# Changes to a minibinder against a DUF3368 protein

The target is a DUF3368 domain-containing protein from Cyanophyceae.

Target sequence: MLIVFNSSPLIFLARLGFLNTFVDSANEFYLPTFVAEEISAKSDKASQSVQGLIDSGKITPKAIKLTFLANSLNARLGLGESEAIALGIELPCDYIILDDNAARKEAVRLGLQVKGTLAVIKKLQADGKITIDSLEQLYQQLVAINFRVKRSLFDSIFEDT

Starting binder sequence: RRERRRMYRRLARRFMRALRRVRRRRAAGISDDDDGGDGDDDFLLHIFLFLIILSYLKNKYLN

Co-folded model of the target and the binder:
């Protein structure tokens, strides 16, 4: 599958320690060159982990061609999100990873499939690639890394009933 | 050649389906937009963006 990242899902998955496991697959992972440049400018541990995956070819930076589309989207979305959506159309991607509600809504309107960071974590758990010993501990990790999610949404993704 | 044309048709049908959904909701007076903005400007923008996308796909797969 062809999968496009925005910067914040990459950083959150790295902070949680799930990114290496996620990209260790037969899938192809891409991010816009703008997003890669943002990451390269940071020196924190999560950003360095992402840079390592870029340098080893596990995630491929790719320049967008639909610059007018990205500029039009940037009127309402962040530039990284706008370029990620444009790249997702150009490849085309099988799905794009976005967490911002406005970015997700726009990507869906333009015909893309969208997954969030929590959907990726749930998929890793369901495939047996990670073990989540305590959902409460996972939620507290998310709070600690400033991943903002309503508890009711978190519960609906990880808990039946 | 035939595979590229088949890919174009598949992708164009996907984006045309999305475009028809936008047009159908506009014709029924339904707003997809929760922010209360001007639906006519948003509608025209999305029609234009779909035209750009379809032109790109046509050029990529048929040229």
């Amino acid at each position: 599958m062809l999968i496009v990242f925005n910067s914040s899902p990459l950083i959150f998955l790295a902070r949680l320690g799930f990114l290496n496991t996620f990209v260790d697959s037969a899938n192809e992972f891409y991010l816009p060159t703008f997003v890669a440049e943002e990451i390269s400018a940071k020196s924190d541990k999560a950003s360095q982990s992402v840079q390592g995956l870029i340098d080893s070819g596990k995630i491929t930076p790719k320049a967008i061609k639909l610059t007018f589309l990205a500029n039009s989207l940037n009127a309402r979305l962040g530039l990284g999100e706008s370029e990620a959506i444009a790249l997702g159309i150009e490849l085309p991607c099988d799905y794009i990873i976005l967490d911002d509600n406005a970015a997700r809504k726009e990507a869906v309107r333009l015909g893309l499939q969208v997954k969030g960071t929590l959907a990726v974590i749930k998929k890793l758990q369901a495939d047996g690639k990670i073990t989540i010993d305590s959902l409460e501990q996972l939620y507290q990790q998310l709070v600690a890394i400033n991943f903002r999610v309503k508890r009711s949404l978190f519960d609906s993704i990880f808990e039946d009933t | 050649r035939r595979e590229r044309r088949r890919m174009y048709r598949r992708l164009a049908r996907r984006f045309m389906r999305a475009l028809r959904r936008v047009r159908r909701r506009r014709a029924a007076g339904i707003s997809d937009d929760d922010d209360g903005g001007d639906g006519d400007d948003d509608f025209l923008l999305h029609i234009f963006l779909f035209l750009i996308i379809l032109s790109y796909l046509k050029n990529k797969y048929l040229n």

Binding was never measured; all structures and outcomes described here are computational predictions.

## 1. H46→D + Y56→N

With H46→D + Y56→N, the binder greatly underperformed the starting design, the first reference, in silico. In the binder's second helix, H46 had packed against and hydrogen-bonded to target E106 and R109, while Y56 had rested on target K65, L66 and E90. With both rings replaced by short polar groups, no reliable binding mode emerged, and neither change could be singled out.

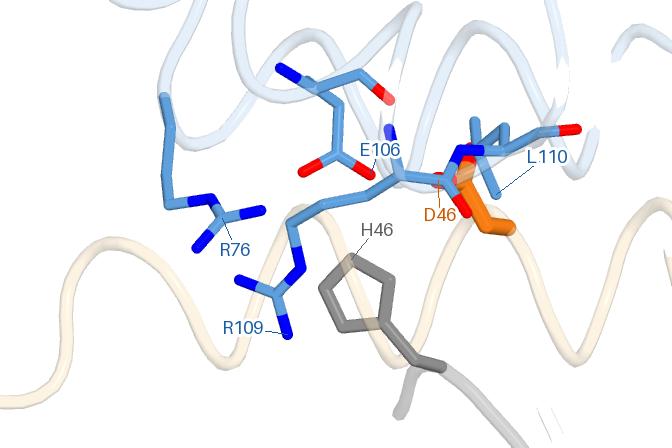
H46→D overlaid on the reference pose, with the old side chain gray, the new one orange, and target R76, E106, R109 and L110 blue. Only one of the repeated predictions is pictured each time, with dashes for its possible hydrogen bonds; the discussion ignores those that don't recur across predictions.

## 2. Y56→A

Y56→A alone was predicted to be very harmful. The binder could no longer be placed with confidence. A methyl group probably could not cover the surface that tyrosine had occupied across target K65, L66 and E90.

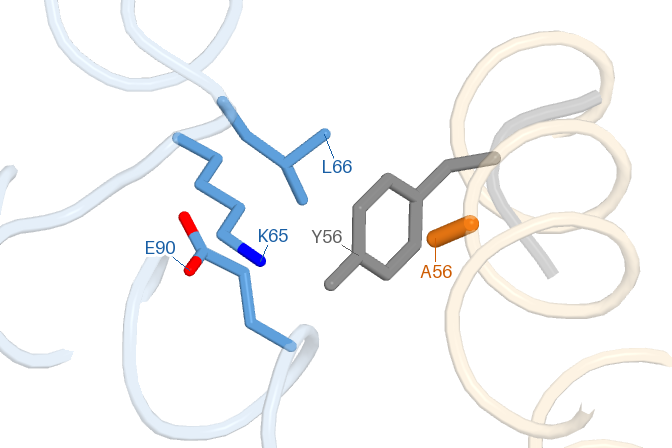
Y56→A beside target K65, L66 and E90.

## 3. R14→E + Y61→R

The modelled interface deteriorated sharply with R14→E + Y61→R. Binder R14, in the first helix, had only grazed target P92, C93 and G111, and binder Y61, in the second, had brushed target L91 and P92. Such light contacts did not explain why the pose became uncertain, although both changes altered charge.

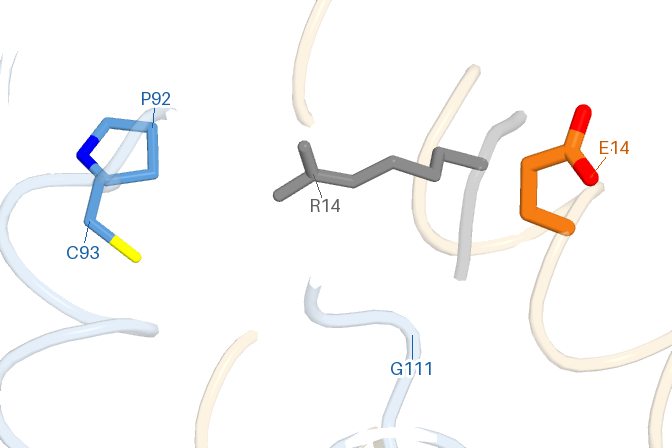
R14→E overlaid on the reference pose, near target P92, C93 and G111.

## 4. I52→V + Y56→S

I52→V + Y56→S was inferior by the score. Valine shortened a side chain that had leaned on target F68, serine removed the tyrosine ring, and no dependable pose remained. Given variant 2, losing the ring was a plausible cause, but the valine's share was unknown.

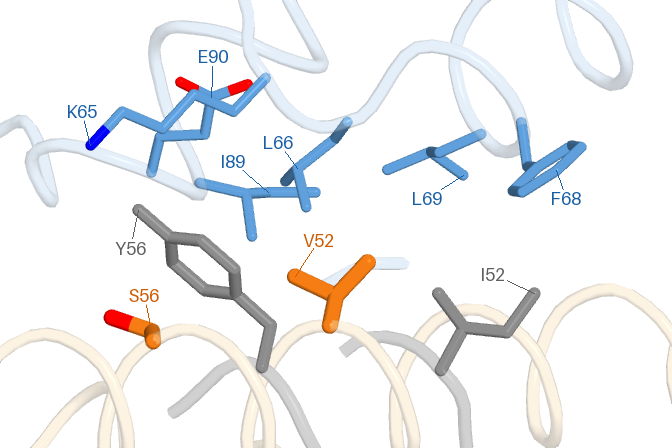
I52→V + Y56→S with target K65, L66, F68, L69, I89 and E90.

## 5. D42→Q

The D42→Q variant underperformed in silico. Binder D42, in the second helix, had formed salt bridges with target R76 and R109. Glutamine can hydrogen-bond but is neutral, so the uncertain placement that followed suggested that these arginines favored a negative partner.

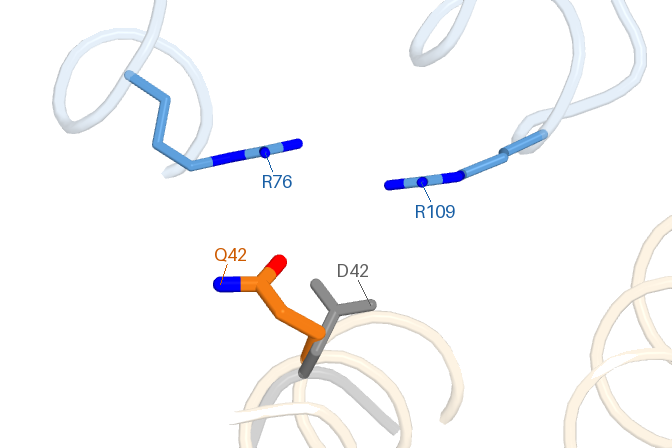
D42→Q beside target R76 and R109.

## 6. R14→V + D34→I

Together, R14→V + D34→I were predicted to be severely harmful. Binder R14 had skimmed target P92, C93 and G111, and D34, in the binder's loop, had just reached target K105. Replacing these charges with hydrophobic groups left the pose unresolved. Both variants lacking R14 fared badly, but neither isolated it.

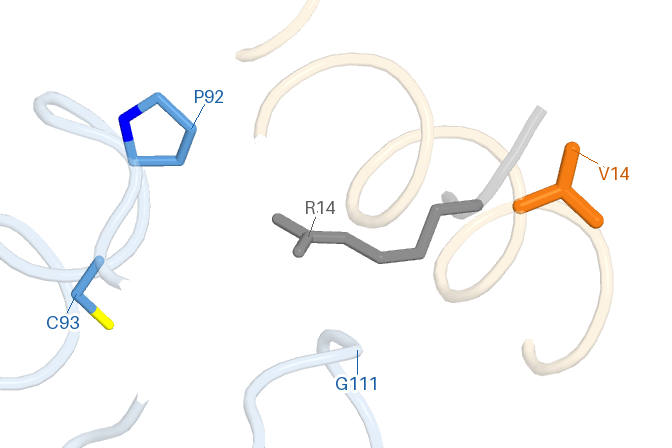
R14→V near target P92, C93 and G111.

## 7. L51→K

L51→K was far superior by the score, and this variant became the reference. Neither leucine nor lysine at this second-helix position contacted the target consistently, although elsewhere binder V22 began packing against target R109. Lysine may have suited a solvent-facing site better, but direct contacts did not explain the gain.

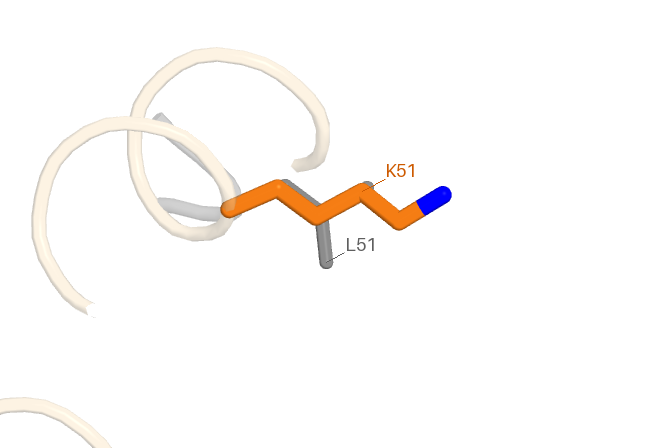
L51→K, with no target residue close enough to draw.

## 8. H46→G

H46→G made the modelled interface deteriorate greatly against the new reference. Glycine left no side chain to meet target E106 and R109, and the binder's position became unreliable. Its flexibility may also have weakened the helix.

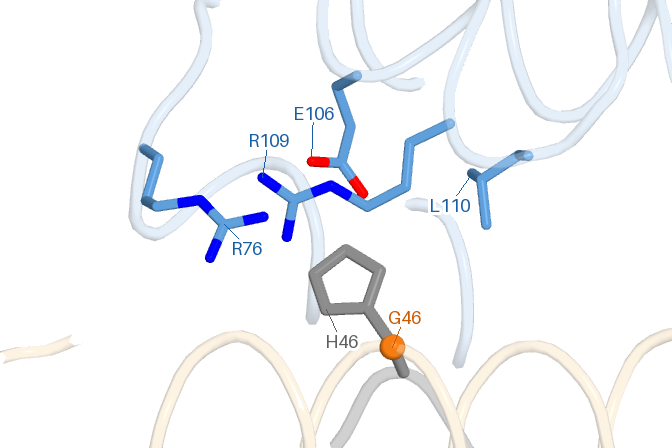
H46→G with target R76, E106, R109 and L110.

## 9. K60→Y + Y61→E

By the score, K60→Y + Y61→E was far inferior. Near the end of the second helix, binder K60 had hydrogen-bonded to the backbone of target E90, while Y61 had lightly touched target L91 and P92. No convincing pose survived. Losing the lysine's bond or adding an acid near target E90 could each have contributed.

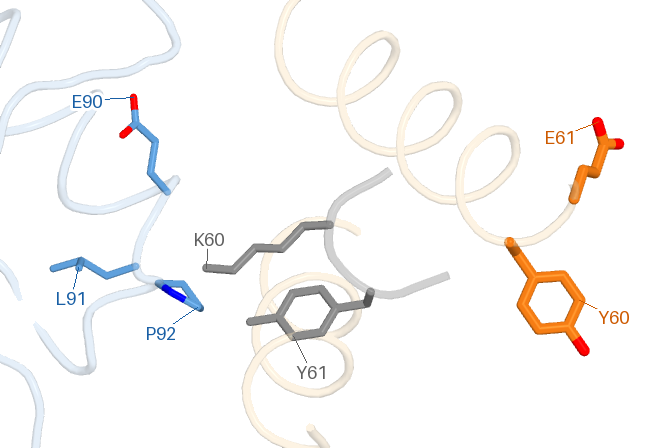
K60→Y + Y61→E overlaid on the reference pose, with target E90, L91 and P92.

## 10. A18→L

A18→L was predicted to be harmless, ranking about level with the reference, and was not kept. Like alanine, leucine in this first-helix position only grazed target R109, L110 and G111. Binder F15 lost its packing against target I89 and L110, as did V22 against target R109, with little net effect.

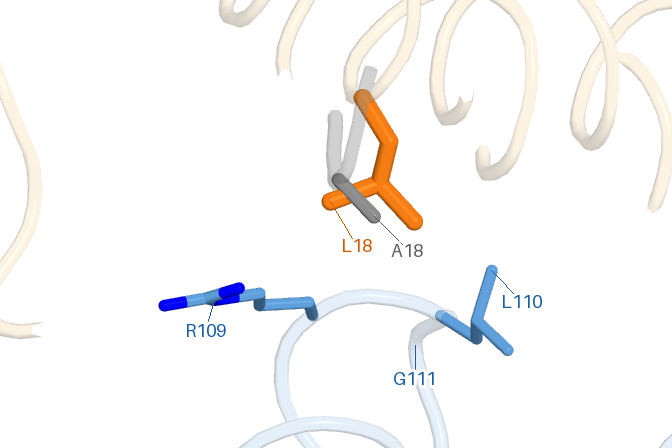
A18→L near target R109, L110 and G111.

## 11. H46→F

In silico, H46→F underperformed by a wide margin. Phenylalanine still packed against target E106 and R109 and also reached L110, but histidine's hydrogen bonds were gone. Binder R14 also lost a bond to the target G111 backbone, and binder V22 left target R109. A ring alone was apparently insufficient without histidine's polar nitrogens.

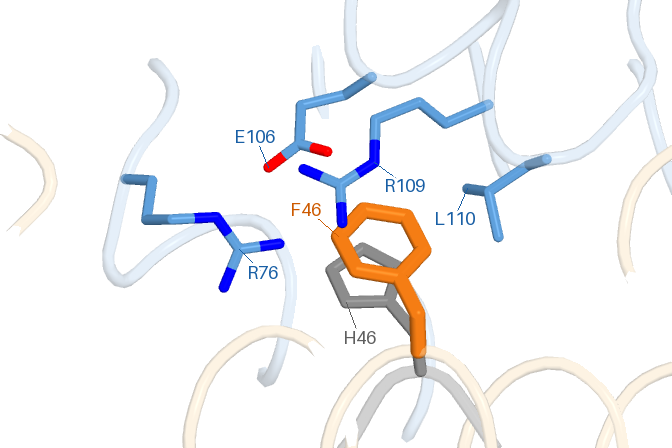
H46→F with target R76, E106, R109 and L110.

## 12. A18→M + H46→E

A18→M + H46→E was predicted to be highly harmful. The complex could not be modelled reliably, even though glutamate might in principle pair with target R109. Since the binder's peripheral position 18 had tolerated leucine, the likelier cause was exchanging histidine for an acid beside target E106.

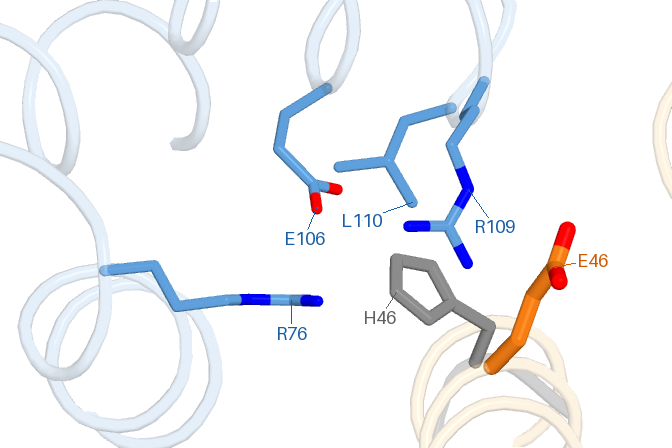
H46→E with target R76, E106, R109 and L110.

## 13. L45→Q

The modelled interface deteriorated with L45→Q. In the second helix, leucine had scarcely touched target S72, whereas glutamine hydrogen-bonded to it; meanwhile, binder V22 lost its packing against target R109. The new bond perhaps offered little over bonding to water.

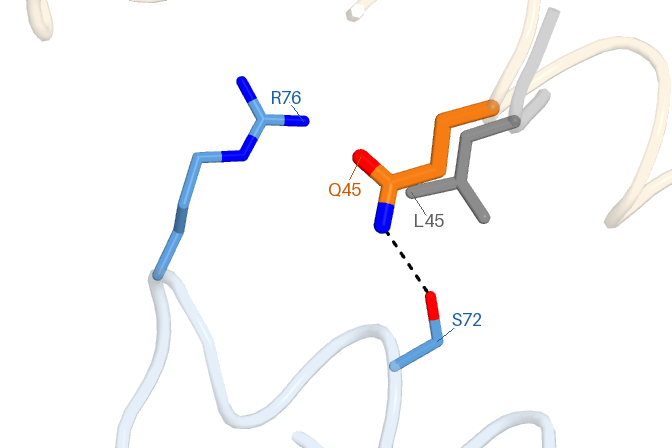
L45→Q beside target S72 and R76.

## 14. R23→I

R23→I was predicted to be helpful and joined L51→K in the reference. Neither side chain at this first-helix position made a persistent target contact, so the interface offered no explanation. Removing a charge from an arginine-rich stretch may have eased repulsion within the binder.

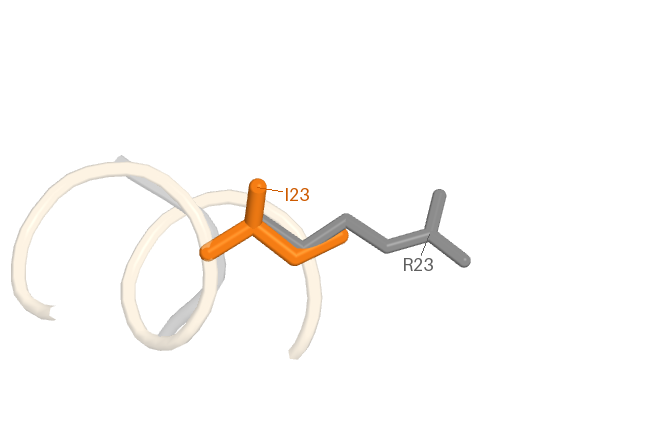
R23→I, with no target residue close enough to draw.

## 15. R21→K + L49→N

R21→K + L49→N was inferior by the score to the updated reference. Binder position 21 lost its faint contact with target V108 and G111. Binder L49 had packed against target L69 and L110; asparagine kept only L69 and added a hydrogen bond to target S72.

Elsewhere, binder D32 gained bonds to target K105 and R109, and binder I52 reached target L69. However, binder D42 lost its salt bridge to target R109, and H46 its packing against target E106. A polar group between leucines was plausibly unfavorable, though the changes were not separated.

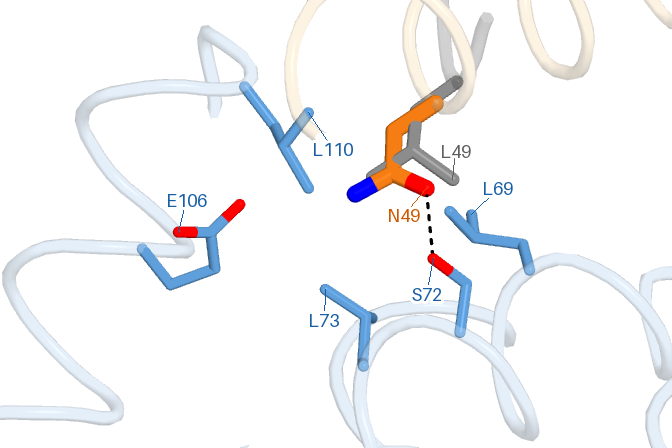
L49→N among target L69, S72, L73, E106 and L110.

## 16. L49→I

With L49→I, the modelled interface deteriorated severely. Isoleucine still met target L69 and L110, but binder I53 lost contact with L69. That small difference hardly explained so large an effect. Isoleucine branches closer to the backbone, so shape probably mattered here beyond hydrophobicity.

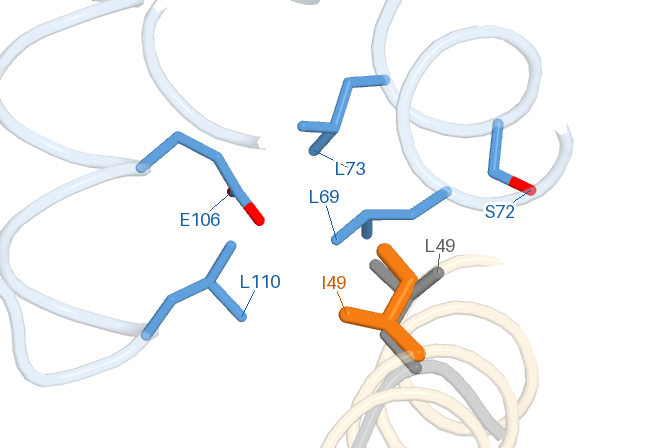
L49→I among target L69, S72, L73, E106 and L110.

## 17. F15→H + I52→V

F15→H + I52→V outperformed the reference in silico, and both changes were carried forward. In the first helix, phenylalanine's packing against target I89 and L110 gave way to a histidine hydrogen bond with the L110 backbone. Binder position 52 only brushed target L66 and F68, before and after.

The gain came although binder R14 and Y56 lost hydrogen bonds to the backbones of target G111 and E90, respectively, and binder I53 left target L69. Histidine may have satisfied an exposed backbone group, but neither change was tested alone.

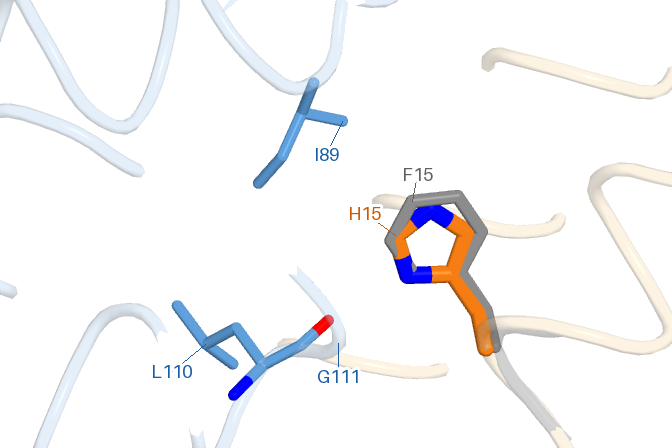
F15→H beside target I89, L110 and G111.

## 18. L11→P

L11→P was predicted to be very harmful to the new reference. Binder L11 had rested on target P92, and with proline no trustworthy pose was found. Proline lacks a backbone amide hydrogen and probably disturbed the first helix as well as this contact.

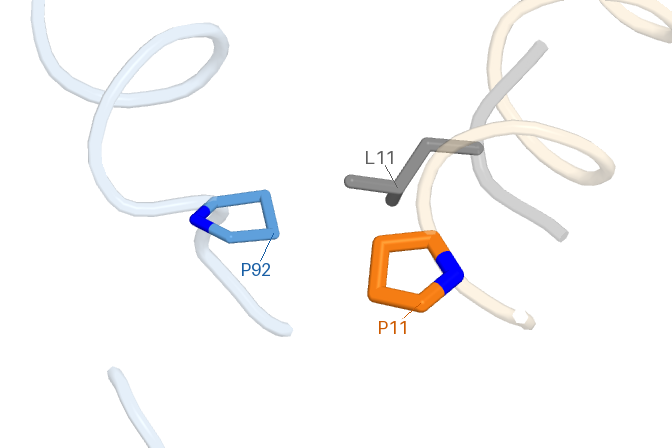
L11→P overlaid on the reference pose, beside target P92.

## 19. L11→Q + D32→A

L11→Q + D32→A underperformed in silico. Glutamine preserved packing against target P92, but alanine removed a salt bridge from the binder's loop to target R109. Binder Y8, H15 and I53 gained packing against target P92, G111 and L69, respectively, while binder K60 lost its bond to the target E90 backbone. The polar losses may have outweighed the added packing, with either change responsible.

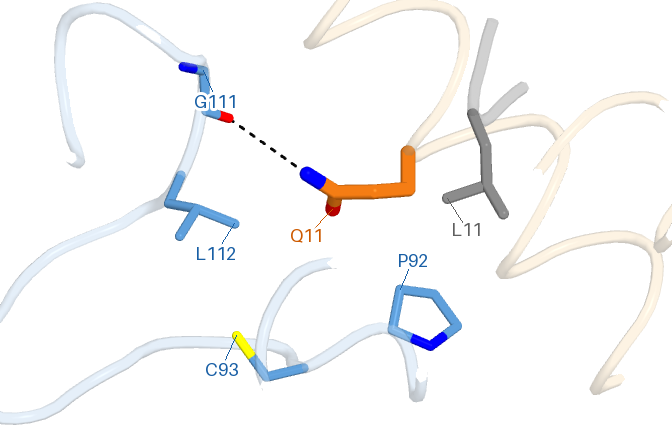
L11→Q near target P92, C93, G111 and L112.

## The resulting design and the target's preferences

The best design was variant 17, carrying F15→H + R23→I + L51→K + I52→V. It was far superior to the start by the score, and its interface was predicted with confidence.

Final sequence: RRERRRMYRRLARRHMRALRRVIRRRAAGISDDDDGGDGDDDFLLHIFLFKVILSYLKNKYLN

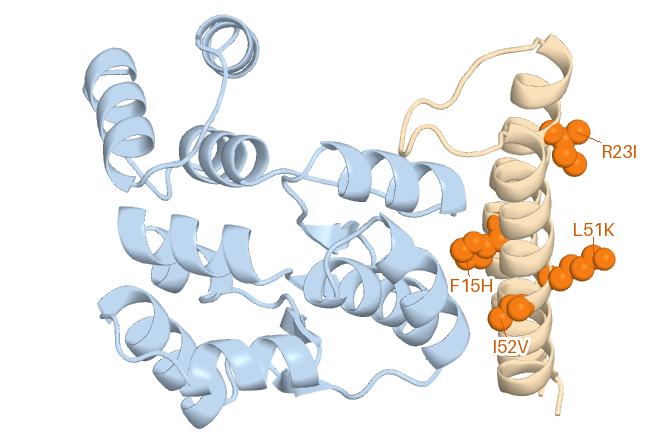
The final complex, with the target pale blue, the binder pale orange, and side chains that differ from the start as orange spheres.

The predictions favored a second helix with a hydrogen-bonding ring, H46, against target E106 and R109, and an acid, D42, near target R109. They also favored leucine's shape at binder position 49, against target F68 and L69, and a large aromatic, Y56, against target L66 and E90. Single changes supported each preference.

Around these, the hydrophobic binder residues L11, F48, F50 and I53 covered target P92, F68, L110 and I89, respectively, and V22 lay against target R109. Binder H15 and K60 bonded to the target backbone, while the loop acids D32 and D35 paired with target R109 and R76. These roles rested mainly on the modelled structure.

The predictions disfavored replacing H46, shrinking Y56, neutralizing D42, or placing isoleucine at binder position 49, glutamine at 45 or proline at 11. Extra contacts did not guarantee improvement, and the favored K51 and I23 made no lasting target contact at all.